Target, bacterial maltose O-acetyltransferase: MALGGITIEDNVQIGPNVTLLTANHDIKQMNILNTKPIHIKQGAWIGARAIILPGITIGEHAIVGAGSVVTKSVANFDVVAGNPAKVIKRNGESHG

Starting antibody Fv, numbered sequentially along each chain: VH: QVQLQQWGAGLLKPSETLSLTCGVYGESLSDNGWSWVRQPPGKRLEWIGEILPNGRTFYHPSLKSRVTISLDMSKNQFSLNLTSVTAADTAVYFCARFGLAYQTGLDPWGQGTLVTVSS VL: DIQMTQSPSFVSASVGDRVTITCRASQGIDDNLAWYQQKPGKAPKLVIYAASNLHSGVPSRFSGSGSGTEFTLTISSLQPEDFATYYCQHYYDYGSFGQGTKLEIK

Predicted complex (target, then binder):
Amino acid sequence: MALGGITIEDNVQIGPNVTLLTANHDIKQMNILNTKPIHIKQGAWIGARAIILPGITIGEHAIVGAGSVVTKSVANFDVVAGNPAKVIKRNGESHG
Amino acid sequence: QVQLQQWGAGLLKPSETLSLTCGVYGESLSDNGWSWVRQPPGKRLEWIGEILPNGRTFYHPSLKSRVTISLDMSKNQFSLNLTSVTAADTAVYFCARFGLAYQTGLDPWGQGTLVTVSS
Amino acid sequence: DIQMTQSPSFVSASVGDRVTITCRASQGIDDNLAWYQQKPGKAPKLVIYAASNLHSGVPSRFSGSGSGTEFTLTISSLQPEDFATYYCQHYYDYGSFGQGTKLEIK
């Protein structure tokens, strides 16, 4: 798929029907858009049917709950859910 | 309707490893978080830990050196291992789903397994 | 670790009464708090999640409120089936439960 305004790092998992918006809603082919890119950092997990708004960075190993609407960037290791998404679990370190 | 069924040995000797398995029916393990909670007889619920879809684990600090929670995606099961048990580990152990899909909190729960560690 | 302190530890009340149970966190946890109902010999059941959201299938007489460090569970008109032990739980970083509040109906 074309990922022009979208950067996806290694080991990212994206569930079905996730919508990544880099401009207004009329653009469907994920064409390169130069104004508000999305960056999904390594190891992040994006739940099914989530919507990521323009200009959002999803931090390393962050988790976006299914059906969430992400209106603000997500810090590394945070778990967010809801519409609008908010942090439901914080832990900046993994012991795994 | 999602259902959790749990199994494992209920009687252990000191120093053995507690090993429990929870089967998940009606949902993929990749959709939510998966937790273990225990309740010593007559006492409060004690959270043990959980594993999230990307493999990250969270263990209660008081148990982290002894606990391992794992996913088996092929069997749609998750497990608890607690090493070096003592009588203080005697409890009813529950598995539960930590909601990441549309709700948070623990729902549903497994039926519970009494694990007794002999003295 | 974040400690959860419930009060009261025990409530005796009549059918129809309004009952309030409080839960205090040792540090701020935003709204990352759930309430559970547990009857003897059974697994707990989720009542409230995210401090104030009523779980599906839970009667509307149950409600939750609070954020930060102070939280309440309220039963607006107590019914015989509501006798149980109630636990709060945070899931802010790890998890931990309050000590429980046993609700006995007179």

All structures and binding outcomes described here are computed predictions, not measurements.

## Variant 1

VH Asn54Gln + Arg56Leu + Thr57Tyr alters CDR-H2 of the starting design. VH Asn54 lies against target Trp45 and Ile63, VH Arg56 hydrogen-bonds to the target backbone at His61 and Phe77, and VH Thr57 has no stable contact.

Predicted affinity increases, and this variant becomes the current lead. VH Gln54 hydrogen-bonds to target Gln13 and the backbone of Asn11, Gly43 and Ala44. VH Leu56 packs against target Ile63, Phe77, Gly92 and Glu93, while VH Tyr57 lies along target residues 93–95 and pairs backbones with Glu93. A longer amide and added nonpolar packing plausibly help, although their contributions cannot be separated.

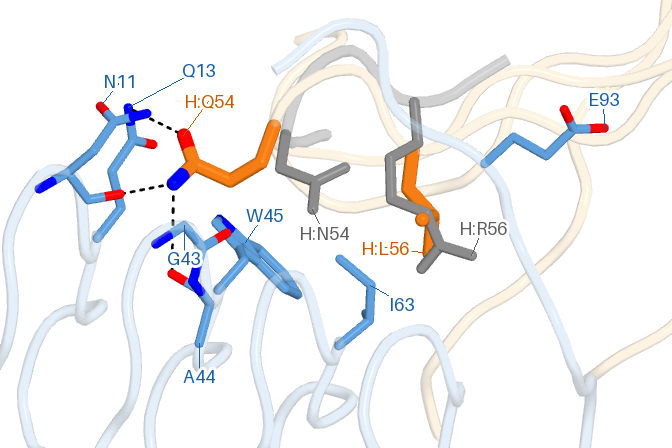
VH Arg56Leu and Asn54Gln near target Gln13, Trp45 and Ile63, with old side chains gray, new ones orange and target residues blue. Only one of the repeated predictions is pictured each time, with dashes for its possible hydrogen bonds; a bond that most other predictions lack is treated as absent in the text.

## Variant 2

VH Leu56Ser + Tyr57Leu + VL Asp31Gly changes the two CDR-H2 residues covering target Ile63, Phe77 and residues 92–95, along with a CDR-L1 aspartate paired with target Lys86.

Predicted binding is greatly reduced. VH Ser56 only grazes the target, VH Leu57 keeps just the backbone hydrogen bond, and VL Gly31 loses the salt bridge. Serine is probably too small and polar to cover the hydrophobic patch, though the other replacements may contribute.

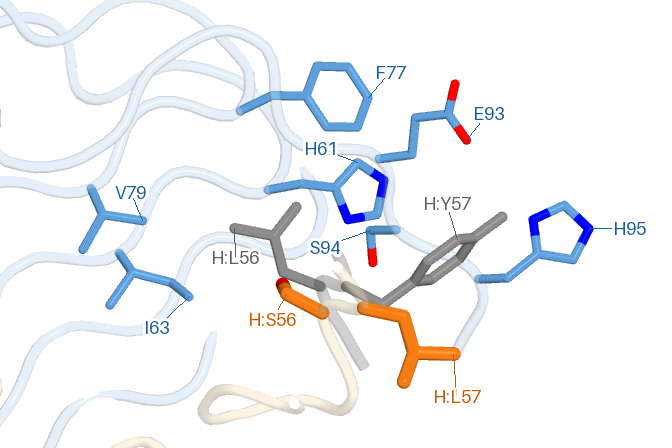
VH Leu56Ser and Tyr57Leu with target Ile63, Phe77, Glu93 and His95.

## Variant 3

VH Pro53Trp + Gly55Asn + Phe58Tyr lies within CDR-H2. In the current lead, the proline contacts target Trp45 and Ile63, the glycine skims Glu93 and Ser94, and the phenylalanine rests on Val79, Lys89 and Gly92.

The variant ranks lower. VH Trp53 retains only target Trp45, VH Asn55 makes glancing contacts, and VH Tyr58 exchanges target Val79 for Asn91. The neighbouring VH Gln54 loses its hydrogen bonds to the target backbone, suggesting that the flanking proline and glycine help position it.

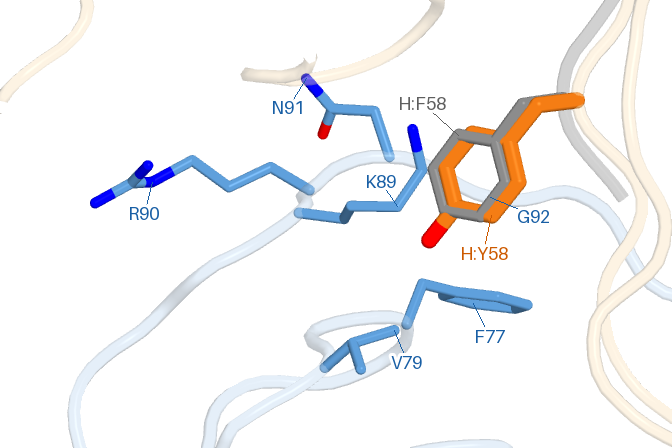
VH Phe58Tyr with target Val79, Lys89, Asn91 and Gly92.

## Variant 4

VH Glu50Trp replaces a CDR-H2 glutamate that lies against target Lys89 and forms a salt bridge with it.

This single replacement is predicted to diminish binding sharply. The tryptophan still contacts the lysine but cannot balance its charge. Loss of the ion pair is the likely cause, possibly compounded by the bulk of the ring.

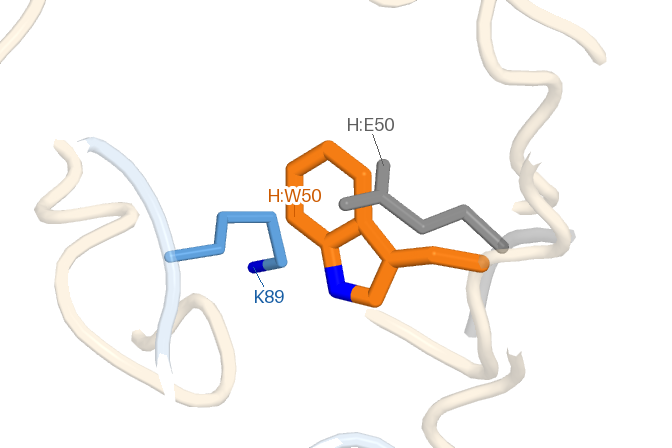
VH Glu50Trp beside target Lys89.

## Variant 5

VH Pro53Gln + Leu100Ala + VL Asp93Thr spans three loops. VH Pro53 contacts target Trp45 and Ile63, and VH Leu100 in CDR-H3 sits loosely near target Ile63, Val79 and Ile88. The backbone of VL Asp93 in CDR-L3 hydrogen-bonds to target Lys89.

Predicted affinity decreases steeply. The complex cannot be modelled reliably, so the loss cannot be traced to particular contacts.

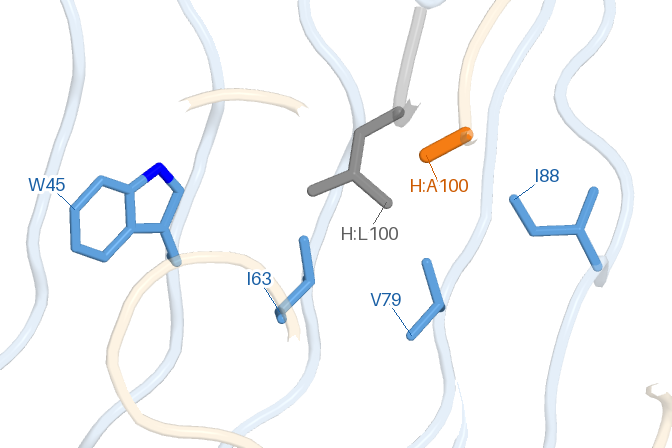
VH Leu100Ala with target Trp45, Ile63, Val79 and Ile88.

## Variant 6

VL Asn32Tyr enlarges a CDR-L1 residue that rests against target Ile88.

Predicted binding is essentially unchanged, and the current lead is kept. The tyrosine contacts target Lys86 and Ile88 and hydrogen-bonds to the Ala81 backbone. However, VL Asp31 loses its salt bridge, and VL Tyr92 loses part of its contact with target Arg90. Gains and losses appear to cancel.

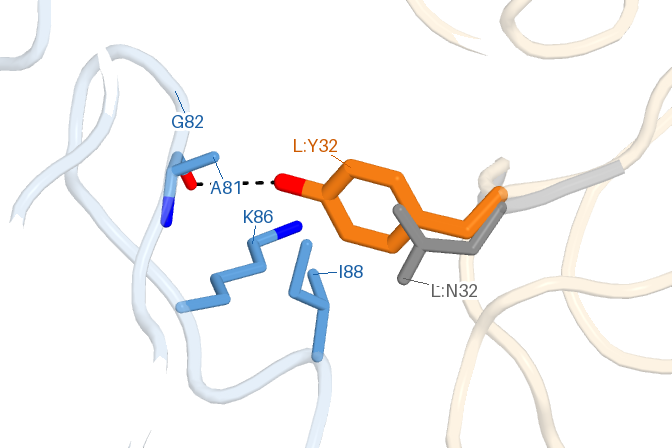
VL Asn32Tyr near target Ala81, Lys86 and Ile88, with the previous binder superimposed on the new pose.

## Variant 7

VH Tyr57Arg replaces the CDR-H2 ring that lies along target Glu93, Ser94 and His95.

Predicted affinity decreases. The arginine preserves the backbone pairing with target Glu93 but packs only against His95, and VL Asp93 loses its hydrogen bond to target Lys89. No salt bridge forms with target Glu93, so the new charge may be poorly compensated at the interface.

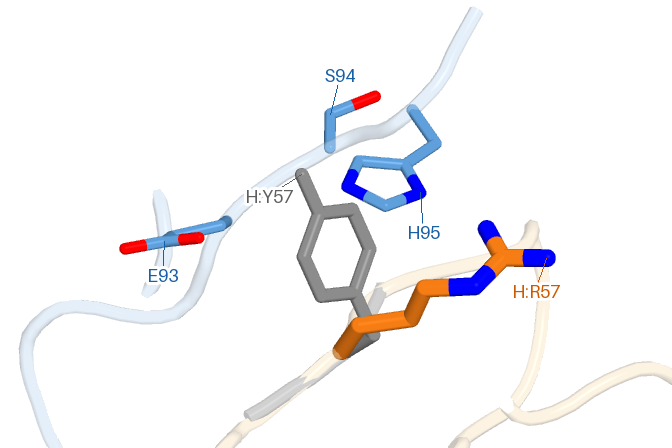
VH Tyr57Arg alongside target Glu93, Ser94 and His95.

## Variant 8

In VH Leu56Ile + Leu100Tyr + VL Tyr92Leu, the replaced residues are the leucine covering target Ile63 and Phe77, the loosely engaged CDR-H3 leucine, and a CDR-L3 tyrosine hydrogen-bonded to target Arg90.

The combination ranks lower than the current lead. VH Ile56 reaches more of the target, VH Tyr100 meets target Val79, Ile88 and Lys89, and VL Leu92 keeps the backbone bond to target Arg90 but loses the side-chain bond. VH Leu52, Pro53 and Gln54 each give up contact, so the new packing may come at the expense of the CDR-H2 fit.

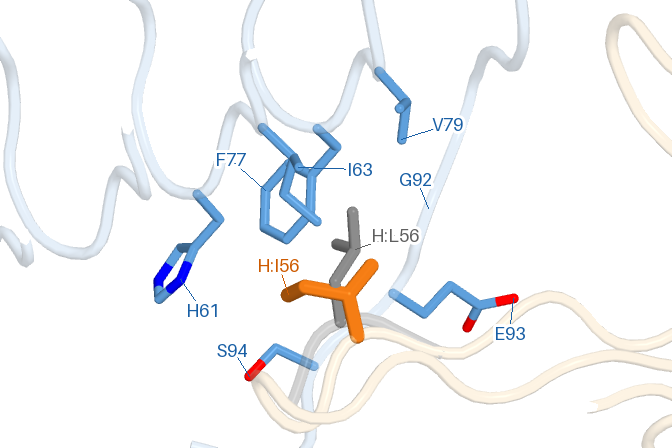
VH Leu56Ile with target His61, Ile63, Phe77 and Glu93.

## Variant 9

VH Leu52Met + Tyr102Glu + VL Tyr94Asp alters CDR-H2, CDR-H3 and CDR-L3. VH Leu52 contacts target Val79, VH Tyr102 has no persistent partner, and VL Tyr94 only brushes target Lys89.

Predicted binding is improved, and all three replacements enter the current lead. VH Met52 spans target Ile63, Val79 and Lys89. VL Asp94 takes over from VL Asp93 in making a backbone hydrogen bond to that lysine, while VH Glu102 remains unengaged. The flexible methionine may fit better, and added negative charge may suit the target's nearby basic residues, but neither effect is isolated.

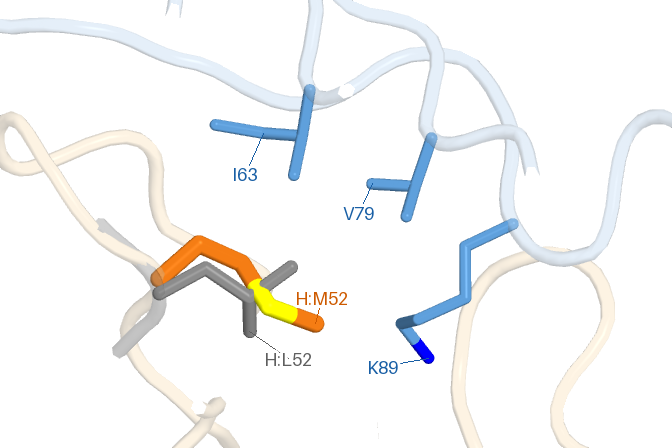
VH Leu52Met with target Ile63, Val79 and Lys89.

## Variant 10

VH Gln54Asp + Leu56Arg + Tyr57Thr replaces the glutamine bonded to target Asn11, Gln13 and Gly43. It also restores the starting residues at the positions covering target Ile63, Phe77 and residues 92–95.

The variant ranks far lower. VH Asp54 touches target Trp45 and Ile63 without hydrogen bonding, VH Arg56 returns to the target backbone at His61 and Phe77, and VH Thr57 disengages. Aspartate is shorter than glutamine and its side chain cannot donate hydrogen bonds, which probably adds to the cost of the lost packing.

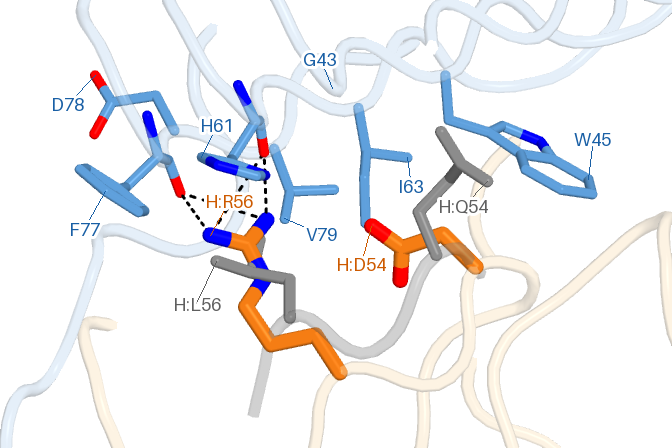
VH Leu56Arg and Gln54Asp with target Trp45, His61, Ile63 and Phe77.

## Variant 11

VL Tyr91Gly removes the side chain of a CDR-L3 residue whose backbone hydrogen-bonds to target Lys89.

The replacement is predicted to boost binding and is carried into the current lead. The backbone bond survives. VH Asp31 now contacts target Trp45, and VH Thr104 and VL Asn32 gain interactions with target Ile88, although some VL hydrogen bonds to target Val87, Lys89 and Arg90 disappear. Removing the ring may let the surrounding loops settle more favorably.

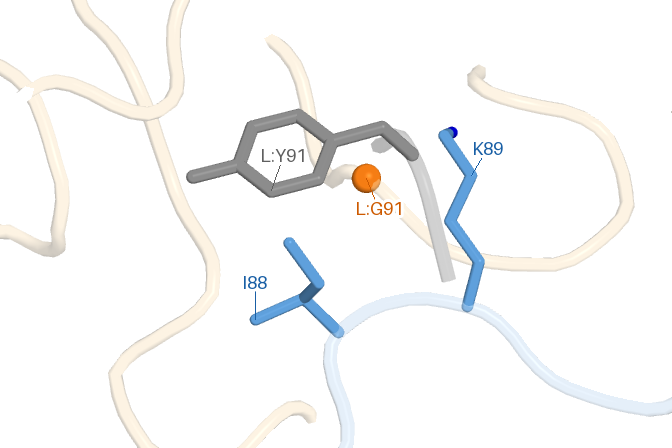
VL Tyr91Gly near target Ile88 and Lys89.

## Variant 12

VH Tyr57Phe + Phe58Ser + Phe98Ala changes three aromatic residues. VH Tyr57 follows target residues 93–95, VH Phe58 contacts target Val79, Lys89, Asn91 and Gly92, and VH Phe98 in CDR-H3 rests on target Ile88 and Lys89.

A large decrease in predicted affinity follows. VH Phe57 reproduces the tyrosine's contacts, whereas VH Ser58 and Ala98 have no lasting hold on the target. The loss of the rings around target Lys89 is therefore the likelier cause.

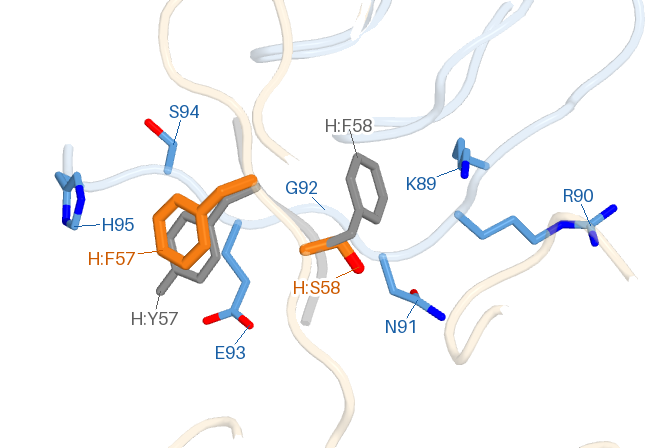
VH Tyr57Phe and Phe58Ser along target Lys89 through His95.

## Variant 13

VH Ser30Asp + Leu56Pro + Leu100Val involves all three VH loops. The CDR-H1 serine grazes target Trp45, and VH Leu56 covers target Ile63, Phe77, Gly92 and Glu93. VH Leu100 now contacts target Ile63 and pairs backbones with Ala66.

Predicted binding is strongly reduced. VH Asp30 makes no stable contact, VH Pro56 loses target Glu93, and VH Val100 only skims the surface, without the backbone bond. Proline may distort CDR-H2, and valine may be too short to substitute for leucine.

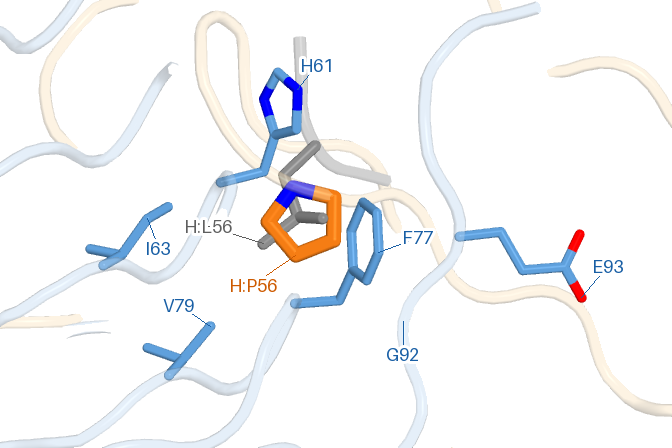
VH Leu56Pro with target Ile63, Phe77, Gly92 and Glu93.

## Variant 14

VL Asp31Arg reverses the charge of the CDR-L1 residue that forms a salt bridge with target Lys86.

Predicted affinity stays about level, and the replacement is not retained. The arginine finds no stable partner. This salt bridge appears dispensable, perhaps because the adjacent VL Asp30 also pairs with target Lys86 in the current lead.

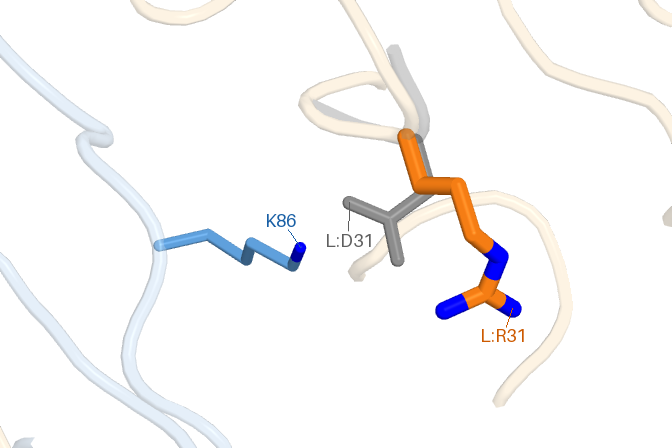
VL Asp31Arg near target Lys86.

## Variant 15

VH Ser30Tyr + Leu100Phe + Ala101Val enlarges residues in CDR-H1 and CDR-H3. The serine lightly contacts target Trp45, the leucine engages Ile63 and the Ala66 backbone, and the alanine brushes Ala66 and Ala81.

Together they are predicted to diminish binding. VH Tyr30 hydrogen-bonds to target Gln13, VH Phe100 contacts target Trp45, Ile63 and Gly65, and VH Val101 meets target Ala66. These gains apparently fail to offset the loss of the backbone bond to target Ala66 and of packing by VH Asp31 and VL Asn32.

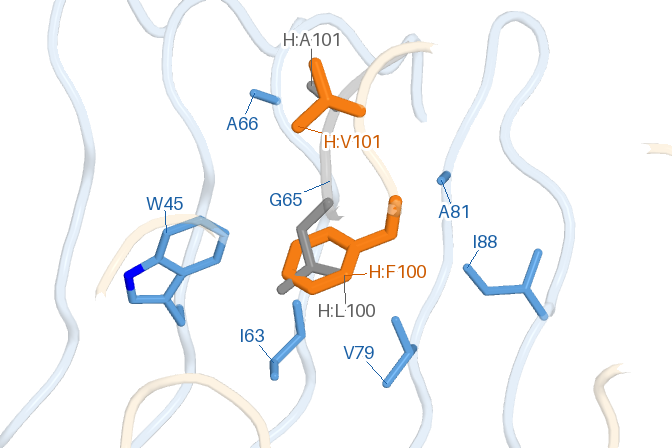
VH Leu100Phe and Ala101Val with target Trp45, Ile63, Gly65 and Ala66.

## Variant 16

VH Tyr57Leu, this time alone, replaces the ring lying along target Glu93, Ser94 and His95.

The variant ranks about level with the current lead, which stays in place. Leucine keeps the backbone bond to target Glu93 and the His95 contact, as arginine does in variant 7. The ring thus seems optional, and arginine's penalty more likely reflects its charge than lost packing, although the two are tested in different leads.

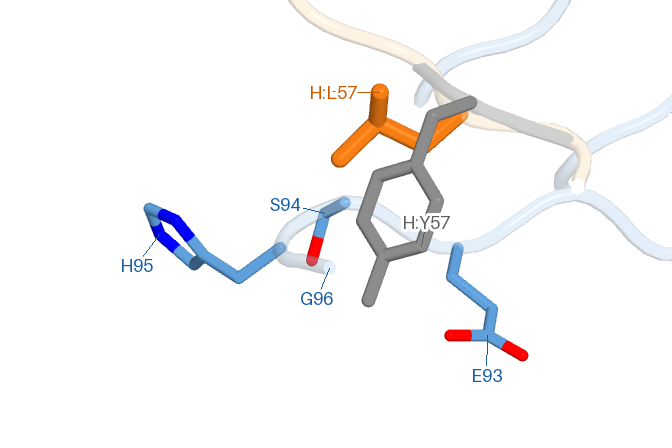
VH Tyr57Leu alongside target Glu93, Ser94 and His95.

## Variant 17

VH Met52Ser + Gln54Thr + Phe58His returns to CDR-H2. The methionine contacts target Ile63 and Lys89, the glutamine bonds to Asn11, Gln13 and Gly43, and the phenylalanine covers Val79, Lys89, Asn91 and Gly92.

Predicted affinity decreases sharply. VH Ser52 scarcely reaches target Ile63, and VH Thr54 keeps only target Trp45. VH His58 gains hydrogen bonds to the target backbone at Arg90 and Gly92 but leaves Val79 and Asn91. The smaller side chains probably sacrifice more than these bonds recover.

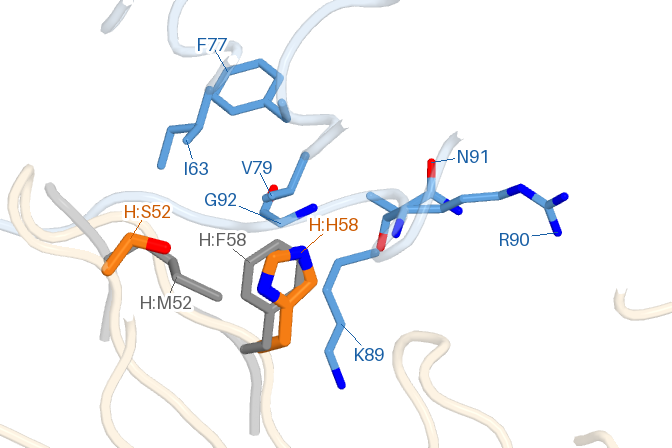
VH Phe58His and Met52Ser with target Ile63, Val79, Lys89, Arg90 and Gly92.

## Variant 18

The replacements are VH Glu50Tyr + Glu102Lys + VL Tyr92Val. VH Glu50 forms the salt bridge with target Lys89, and VH Glu102 grazes target Arg49 and Ala66. VL Tyr92 bonds to the target backbone at Val87 and rests on Ile88 and Arg90.

Predicted binding is reduced. VH Tyr50 touches target Lys89 without pairing its charge, VH Lys102 stays peripheral, and VL Val92 pairs backbones with target Ile88 while still contacting Arg90. The missing salt bridge is a likely contributor, consistent with variant 4.

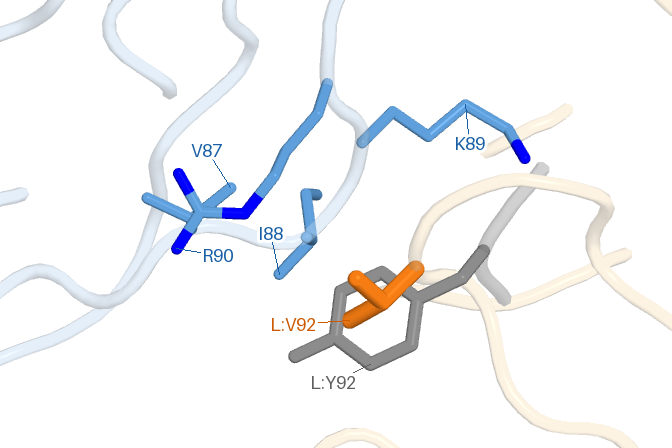
VL Tyr92Val along target Val87 through Arg90.

## Final design and target preferences

The best design is variant 11, whose predicted binding is far better than that of the starting Fv. It carries VH Leu52Met + Asn54Gln + Arg56Leu + Thr57Tyr + Tyr102Glu and VL Tyr91Gly + Tyr94Asp.

Final sequence: VH: QVQLQQWGAGLLKPSETLSLTCGVYGESLSDNGWSWVRQPPGKRLEWIGEIMPQGLYFYHPSLKSRVTISLDMSKNQFSLNLTSVTAADTAVYFCARFGLAEQTGLDPWGQGTLVTVSS VL: DIQMTQSPSFVSASVGDRVTITCRASQGIDDNLAWYQQKPGKAPKLVIYAASNLHSGVPSRFSGSGSGTEFTLTISSLQPEDFATYYCQHGYDDGSFGQGTKLEIK

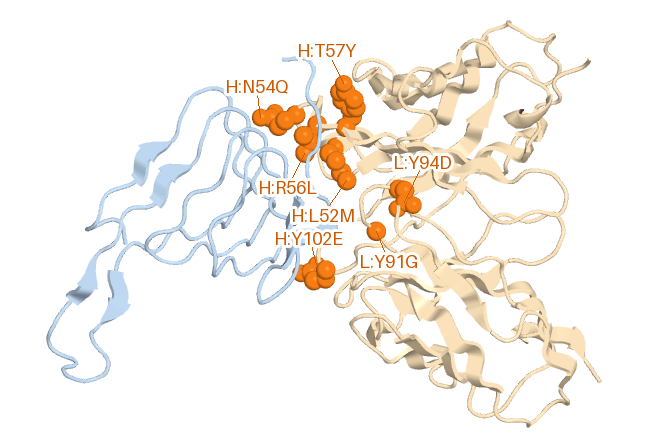
The final complex, with the target pale blue, the binder pale orange and side chains that differ from the start shown as orange spheres.

The predictions favor a binder that surrounds target Lys89, with glutamate at VH 50 pairing its charge and phenylalanines at VH 58 and 98 packed alongside. They also favor nonpolar cover for target Trp45, Ile63 and Phe77, supplied collectively by VH Met52, Pro53, Leu56 and Leu100. Glutamine at VH 54 has the reach to hydrogen-bond around target Gln13. VH 57 pairs backbones with target Glu93 and accepts tyrosine or leucine, while glycine is preferred to tyrosine at VL 91. VL 31 and 32 tolerate the single replacements tried.

The predictions disfavor aromatic residues at VH 50 and arginine at VH 57. With less certainty, because the evidence comes from combined replacements, they also disfavor small side chains at VH 52, 54, 56, 58 and 98, and replacing VH Pro53 or Leu100. Extra bulk tends to bring no predicted benefit when its new contacts displace existing hydrogen bonds.